The target was the damage-inducible protein CinA from Alphaproteobacteria, possibly a single domain of it.

Target sequence: MKQLTQSAINLIEICKQKNLKIGTAESCTGGLISSIITSISGSSEVFELGYVTYSNQSKIDLLKVNYRDIQDYGAVSRVVCSQMSSNIISLHPNINLSIAVSGIAGPKSDDTKKEVGLVYVSVSLNKKTLCKEYKFGEIGRDNVRLNTSIEAFEISYELASQL

Starting minibinder sequence: GIRAYNEKNNVEIYYDDESGTAEAFIEDDNGDIEYFMVEVESIEEAIEALAEIFEDISPDDDYYFYDEDGNFIRQ

Folding the sequences together gives this model.
Amino acid sequence: MKQLTQSAINLIEICKQKNLKIGTAESCTGGLISSIITSISGSSEVFELGYVTYSNQSKIDLLKVNYRDIQDYGAVSRVVCSQMSSNIISLHPNINLSIAVSGIAGPKSDDTKKEVGLVYVSVSLNKKTLCKEYKFGEIGRDNVRLNTSIEAFEISYELASQL
Amino acid sequence: GIRAYNEKNNVEIYYDDESGTAEAFIEDDNGDIEYFMVEVESIEEAIEALAEIFEDISPDDDYYFYDEDGNFIRQ
Repeated sequence: MKQLTQSAINLIEICKQKNLKIGTAESCTGGLISSIITSISGSSEVFELGYVTYSNQSKIDLLKVNYRDIQDYGAVSRVVCSQMSSNIISLHPNINLSIAVSGIAGPKSDDTKKEVGLVYVSVSLNKKTLCKEYKFGEIGRDNVRLNTSIEAFEISYELASQL
Repeated sequence: GIRAYNEKNNVEIYYDDESGTAEAFIEDDNGDIEYFMVEVESIEEAIEALAEIFEDISPDDDYYFYDEDGNFIRQ
């Protein structure tokens, strides 16, 4: 919990310094990323909005994720997750930094080819998108969600620091 | 579009001049693939953008360039 909160604080501070606005698209984390951000004093200066697109249809309807890509690659995939973050930037011109996560928190996998703990984290900063794959394993649903959120903040900080 | 490959870091880049985007796949030390995408005007700009993000990548690294059909066009 301390690492999660500290990673979010670091992200908020650099976004204030760089005049960046944050948007989120969460699936497996269910709003945890947005919740941690908004729990920190001063977050209203940098946090614009968050999506919780838990179903495939909500990813299509709200984030304009390509239907064929969900059919071909699944919602837990690099192709879908990177669209979730990059499409926030195109949908919301006032957002500079978008954070998307999609994964299998467990305890069961809904996909026979994908294991529990498989997570994609995608961060878009303006015209750049970086997407990373993590295989956390069967460490428990709460721990998958926790580690996903930490990595999302760390990648976001990494990109913002390059400005 | 143009493709570029760098063996040193096992980096593969594809630039689509129609959409103005470059996509890169970078293998890290653990063999895991990182995906990077950037809106740029040339594959050279994409290489520069990669070098800004990935510490081990330099714009001076050797790249092999190929056309859409896989034909070598320059180094």

All structures and binding outcomes described here were computed predictions, and none was measured.

The first step put histidine in place of the binder's Phe36 and aspartate in place of Glu52. Computed binding went down sharply, and the binder could no longer be placed reliably on the target. Phe36, on the binder's fourth strand, had rested against the target's Lys128, while Glu52, in its first helix, had formed a salt bridge with the same lysine. A more polar ring and a shorter acid may each have loosened that hold. The starting design remained the baseline.

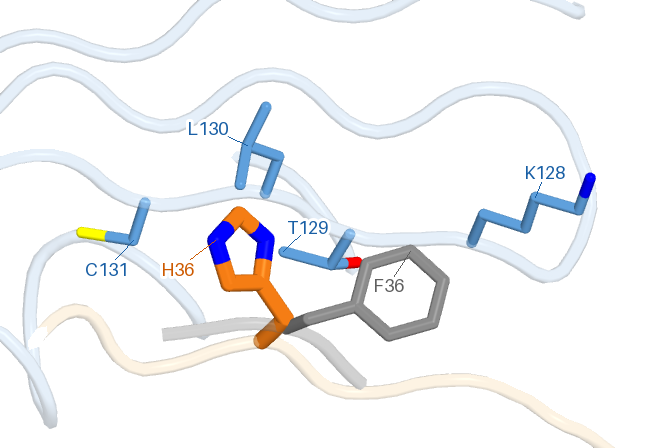
Histidine in place of Phe36, overlaid on the earlier pose near target residues Lys128 to Cys131, with the old side chain gray, the new one orange and the target's residues blue. Only one of the repeated predictions is pictured each time, with dashes for its possible hydrogen bonds; a bond that most other predictions lack is treated as absent in the text.

Tryptophan in place of Met37 and threonine in place of Glu39 ranked far lower, leaving no dependable pose, and were dropped. The original residues, both on the fourth strand, had lain against the target's Thr129 and Lys127, respectively, and paired with them through backbone hydrogen bonds. A bulky ring or a short, branched side chain may have disturbed this pairing.

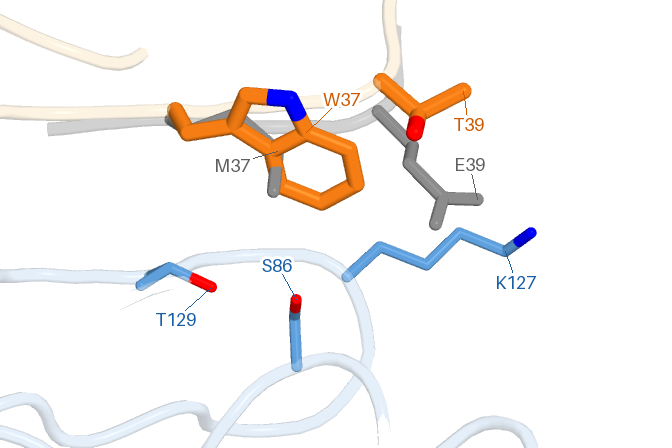
Tryptophan in place of Met37 and threonine in place of Glu39, with the target's Ser86, Lys127 and Thr129.

With threonine in place of Asp32, the modelled interface improved, and this variant became the baseline. The aspartate, early in the fourth strand, had made no lasting target contact, and the threonine only grazed the target's Glu133. The benefit may have come from removing a negative charge near that glutamate, or from threonine's preference for strands.

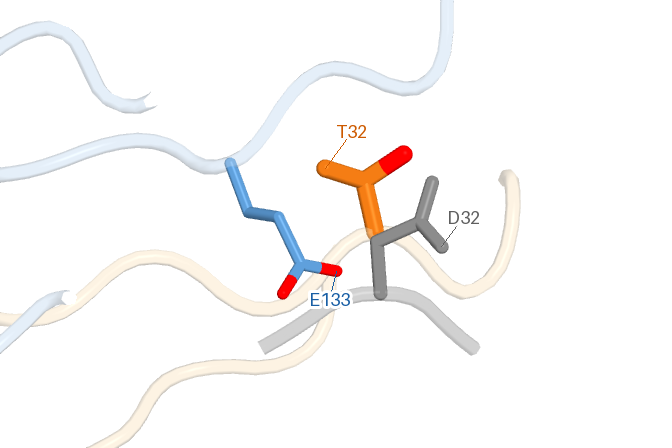
Threonine in place of Asp32, beside the target's Glu133.

Lysine in place of Ala49, together with leucine in place of Phe54, was expected to hurt binding severely and was not kept. No reliable complex was predicted. Ala49 in the first helix had just brushed the target's Lys128, and Phe54 in the following loop had lightly touched its Leu130. A long, positive side chain could have crowded or repelled Lys128, though the loss of the aromatic ring may also have mattered.

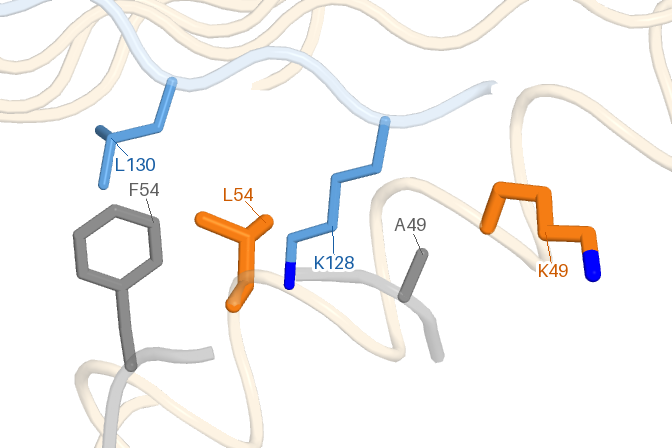
Lysine in place of Ala49 and leucine in place of Phe54, with the target's Lys128 and Leu130.

The next step put aspartate in place of Glu34 and arginine in place of Met37. Computed binding went up, and both substitutions entered the baseline. The shorter acid preserved the packing and salt bridge with the target's Lys132. Arg37 kept methionine's contacts with the target's Thr129, and its polar tip added a hydrogen bond to Ser86. The binder's Phe54 also settled against the target's Leu130. Neither substitution could be credited alone.

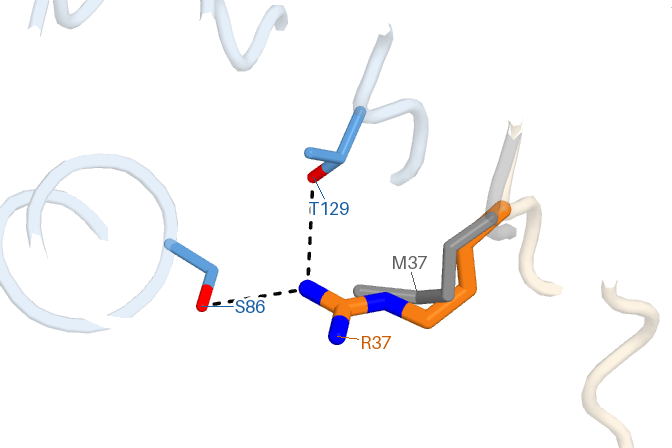
Arginine in place of Met37, with the target's Ser86 and Thr129.

A variant with aspartate in place of Asn10 and serine in place of Tyr35 ranked lower and was set aside. Position 10, on the second strand, had no steady target contact in either form. Tyr35 had packed against the target's Arg78, Ser82 and Cys131, whereas the small serine kept only the Arg78 contact and the backbone pairing with Cys131. The binder's Ile33 gained a backbone hydrogen bond to Arg78, but Phe54 left the target's Leu130. Either the lost packing or the added charge could have been responsible.

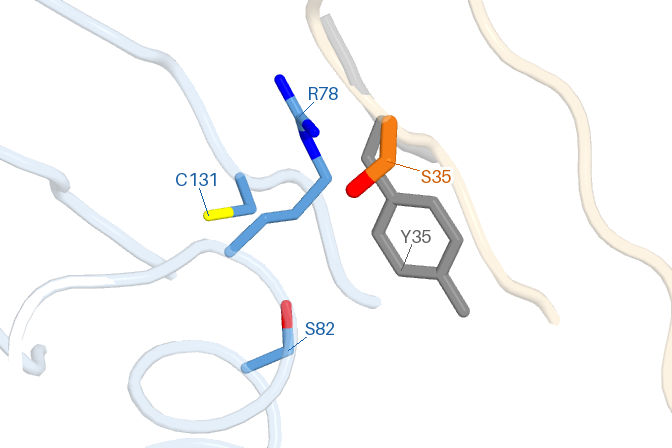
Serine in place of Tyr35, with the target's Arg78, Ser82 and Cys131.

The modelled interface deteriorated greatly with glutamate in place of Asn6 and leucine in place of Phe36, so the baseline stood. Position 6, on the first strand, stayed clear of the target. Leu36 lay against the target's Leu130, whereas the phenylalanine had covered Lys128. The binder's Asp34 picked up Leu130 and Ile53 picked up Lys128, while Tyr35 lost the target's Ser82. These modest shifts did not explain so large a drop.

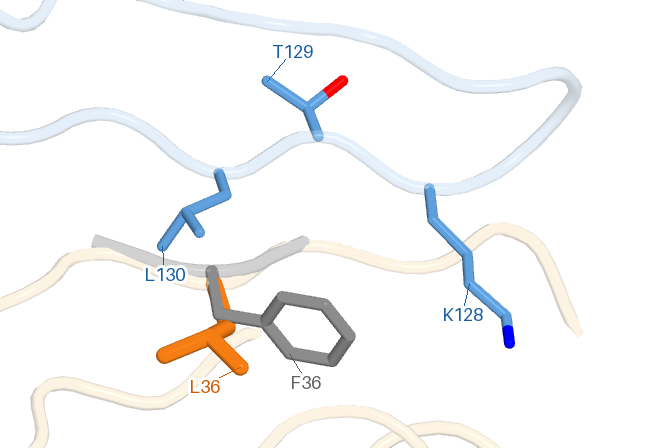
Leucine in place of Phe36, with the target's Lys128, Thr129 and Leu130.

Leucine in place of Phe36, this time with aspartate in place of Glu39, left computed binding about level and was not adopted. Leu36 now reached both Lys128 and Leu130 of the target. Asp39 still touched the target's Lys127 but lost the backbone pairing, and Tyr35 again lost Ser82. Leucine could therefore be tolerated, suggesting that the previous drop involved Glu6, unless Asp39 had compensated here.

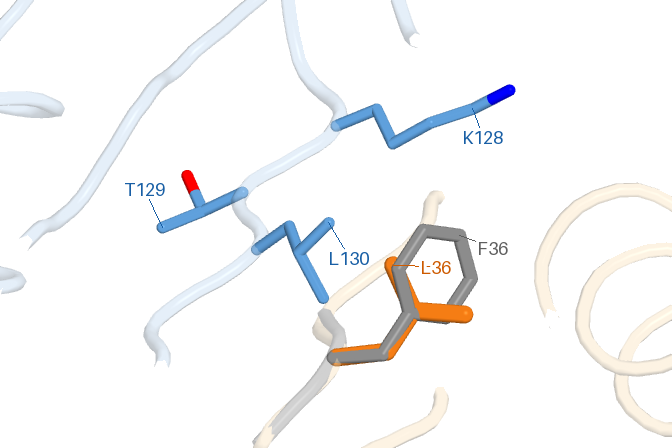
Leucine in place of Phe36 in the Asp39 variant, with the target's Lys128, Thr129 and Leu130.

Serine in place of Tyr35, combined with threonine in place of Ile53, ranked higher and became the baseline. Ser35 again gave up packing on the target's Ser82 and Cys131 while retaining the backbone pairing. The binder's Ile33 now lay against the target's Arg78 and made backbone hydrogen bonds to Arg78 and Glu133, although Val38 lost Lys128. In the first helix, Thr53 traded isoleucine's nonpolar contact with the target's Leu159 for a hydrogen bond to Gln162 involving the backbone. Removing the tyrosine ring may have let the strand approach more closely, but serine had ranked lower alongside Asp10, so its partner substitution apparently mattered.

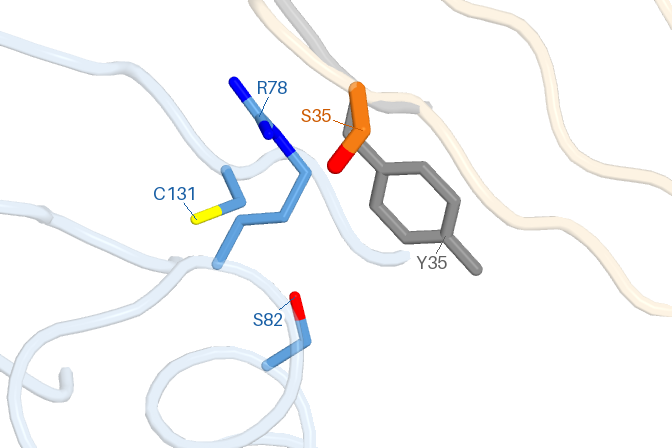
Serine in place of Tyr35 in the Thr53 variant, with the target's Arg78, Ser82 and Cys131.

Alanine in place of Tyr64 made no appreciable difference to the modelled interface, and the baseline kept its tyrosine. Neither side chain at this position on the fifth strand made a steady target contact, which fitted the neutral result.

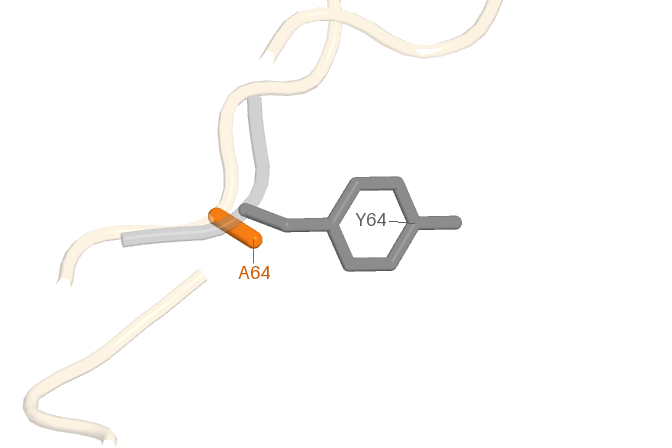
Alanine in place of Tyr64, with no target residue near enough to be drawn.

Computed binding went down with lysine in place of Arg37 and phenylalanine in place of Thr53, and neither was retained. Lys37 kept the backbone pairing with the target's Thr129 but lost the bond to Ser86. Phe53 spread across the target's Leu130, Glu158, Leu159 and Gln162, giving up the hydrogen bond to Gln162. The binder's Phe36 and Val38 gained packing, but Phe54 lost Leu130, Glu52 lost its salt bridge with Lys128, and Glu39 exchanged its backbone pairing with Lys127 for a salt bridge. The large ring may have won its contacts by displacing more useful ones.

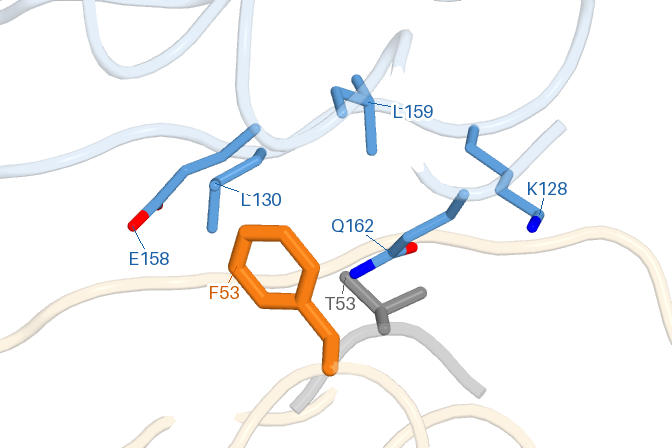
Phenylalanine in place of Thr53, with the target's Lys128, Leu130, Glu158, Leu159 and Gln162.

Glutamine in place of Arg37 ranked about the same as the baseline, which stayed unchanged. The backbone pairing with the target's Thr129 survived, while the hydrogen bond to Ser86 disappeared. That bond and the positive charge thus seemed dispensable, which pointed toward Phe53 as the likelier problem in the previous step.

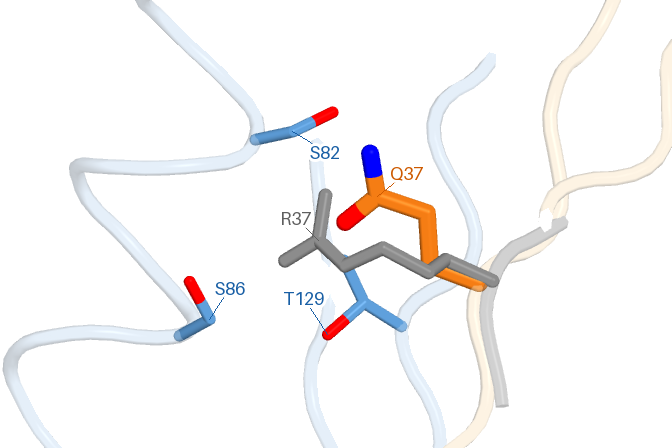
Glutamine in place of Arg37, with the target's Ser82, Ser86 and Thr129.

Tyrosine in place of Phe36 and valine in place of Glu39 were together expected to hurt binding badly, and were discarded. Both kept their predecessors' contacts, with the target's Lys128 and Lys127 respectively, and the binder's Val38 gained packing on both lysines. The losses lay further along the strand, where Ile33 no longer packed on the target's Arg78, and Ile33 and Asp34 lost their hydrogen bonds to Glu133. A shift at one end of the strand may have loosened the other.

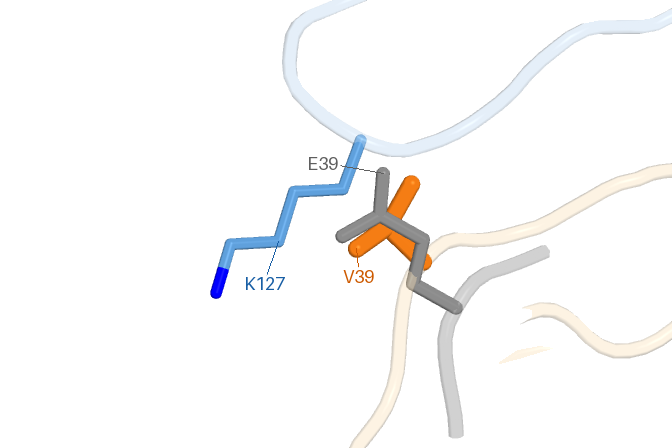
Valine in place of Glu39, beside the target's Lys127.

With tyrosine in place of Ile33 and histidine in place of Phe36, the modelled interface deteriorated drastically and no trustworthy pose remained. The baseline was kept. Ile33 had engaged the target's Arg78 and Glu133, where a larger ring might not have fitted. Histidine had also replaced the nonpolar ring against the target's Lys128 in the first step, with the same result, though it was never tested alone.

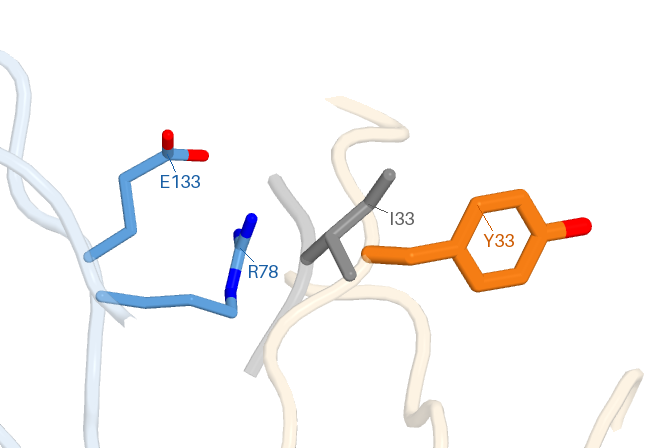
Tyrosine in place of Ile33, overlaid on the earlier pose with the target's Arg78 and Glu133.

Glutamate in place of Asp34 and serine in place of Ala49 ranked far lower, without a credible pose, and were not carried forward. Asp34 had formed a salt bridge with the target's Lys132 and a hydrogen bond to the backbone of Glu133, which a longer acid might have missed. However, glutamate had been accommodated in the starting design, so suspicion also fell on the more polar residue at position 49, beside the target's Lys128.

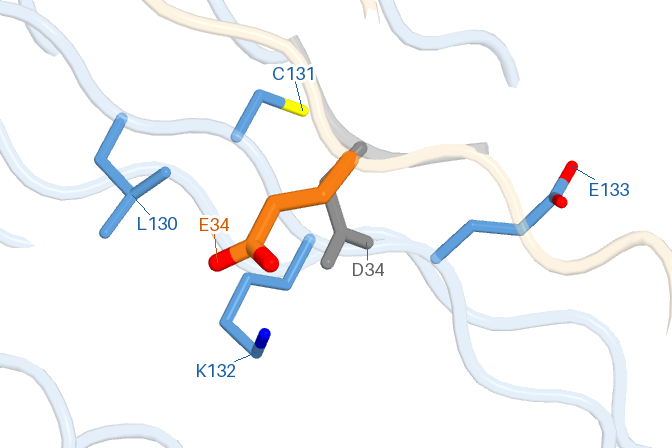
Glutamate in place of Asp34, overlaid on the earlier pose with target residues Leu130 to Glu133.

Lysine in place of Asp28 was expected to help binding and joined the baseline. The aspartate, on the third strand, had made no steady target contact. The lysine came close to the target's Lys132, normally an unfavorable meeting of like charges, while the binder's Thr32 gained packing on the target's Lys135. The contacts did not clearly explain the gain.

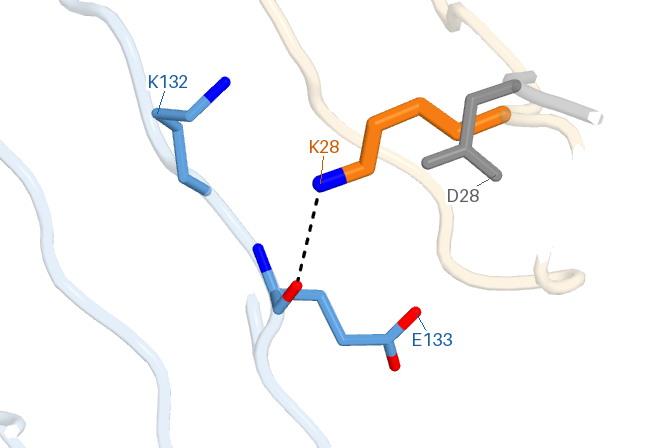
Lysine in place of Asp28, with the target's Lys132 and Glu133.

This design was the best overall, ranking far higher than the start with a confidently predicted interface. It carried Lys28, Thr32, Asp34, Ser35, Arg37 and Thr53 as its substitutions.

Final sequence: GIRAYNEKNNVEIYYDDESGTAEAFIEKDNGTIDSFRVEVESIEEAIEALAETFEDISPDDDYYFYDEDGNFIRQ

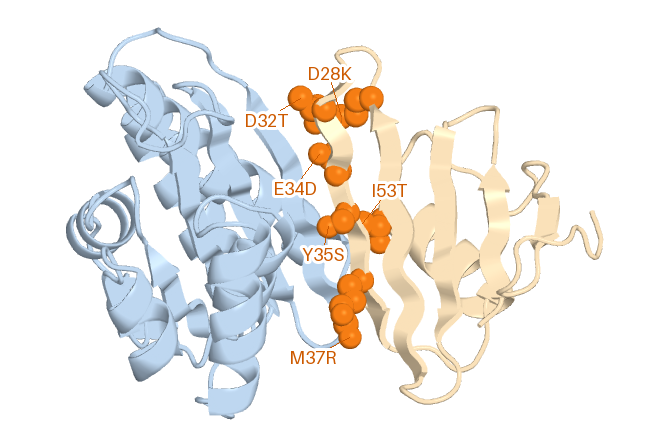
The final complex, with the target pale blue, the binder pale orange and the side chains that differ from the start as orange spheres.

The predictions favored a binder whose fourth strand paired with the target's edge from Lys127 to Glu133, through backbone hydrogen bonds at binder positions 33, 35, 37 and 39. Along that strand they favored neutral threonine at 32, isoleucine at 33 against the target's Arg78, an acid at 34 facing Lys132, and a nonpolar side chain at 36 against Lys128. Long, flexible side chains suited position 37, where arginine and glutamine ranked alike, and an acid suited 39. Small serine at 35 was favored in combination with threonine at 53, near the target's Gln162. Outside the strand, the binder's Phe25 rested on Arg78 and Phe54 on Leu130, and lysine was preferred to aspartate at 28.

The predictions argued for leaving Ala49 alone and for avoiding histidine or tyrosine at 36, bulky rings at 33, 37 and 53, branched residues at 39, and added acids at 6 and 10. Each of these cautions came from paired substitutions and so remained tentative.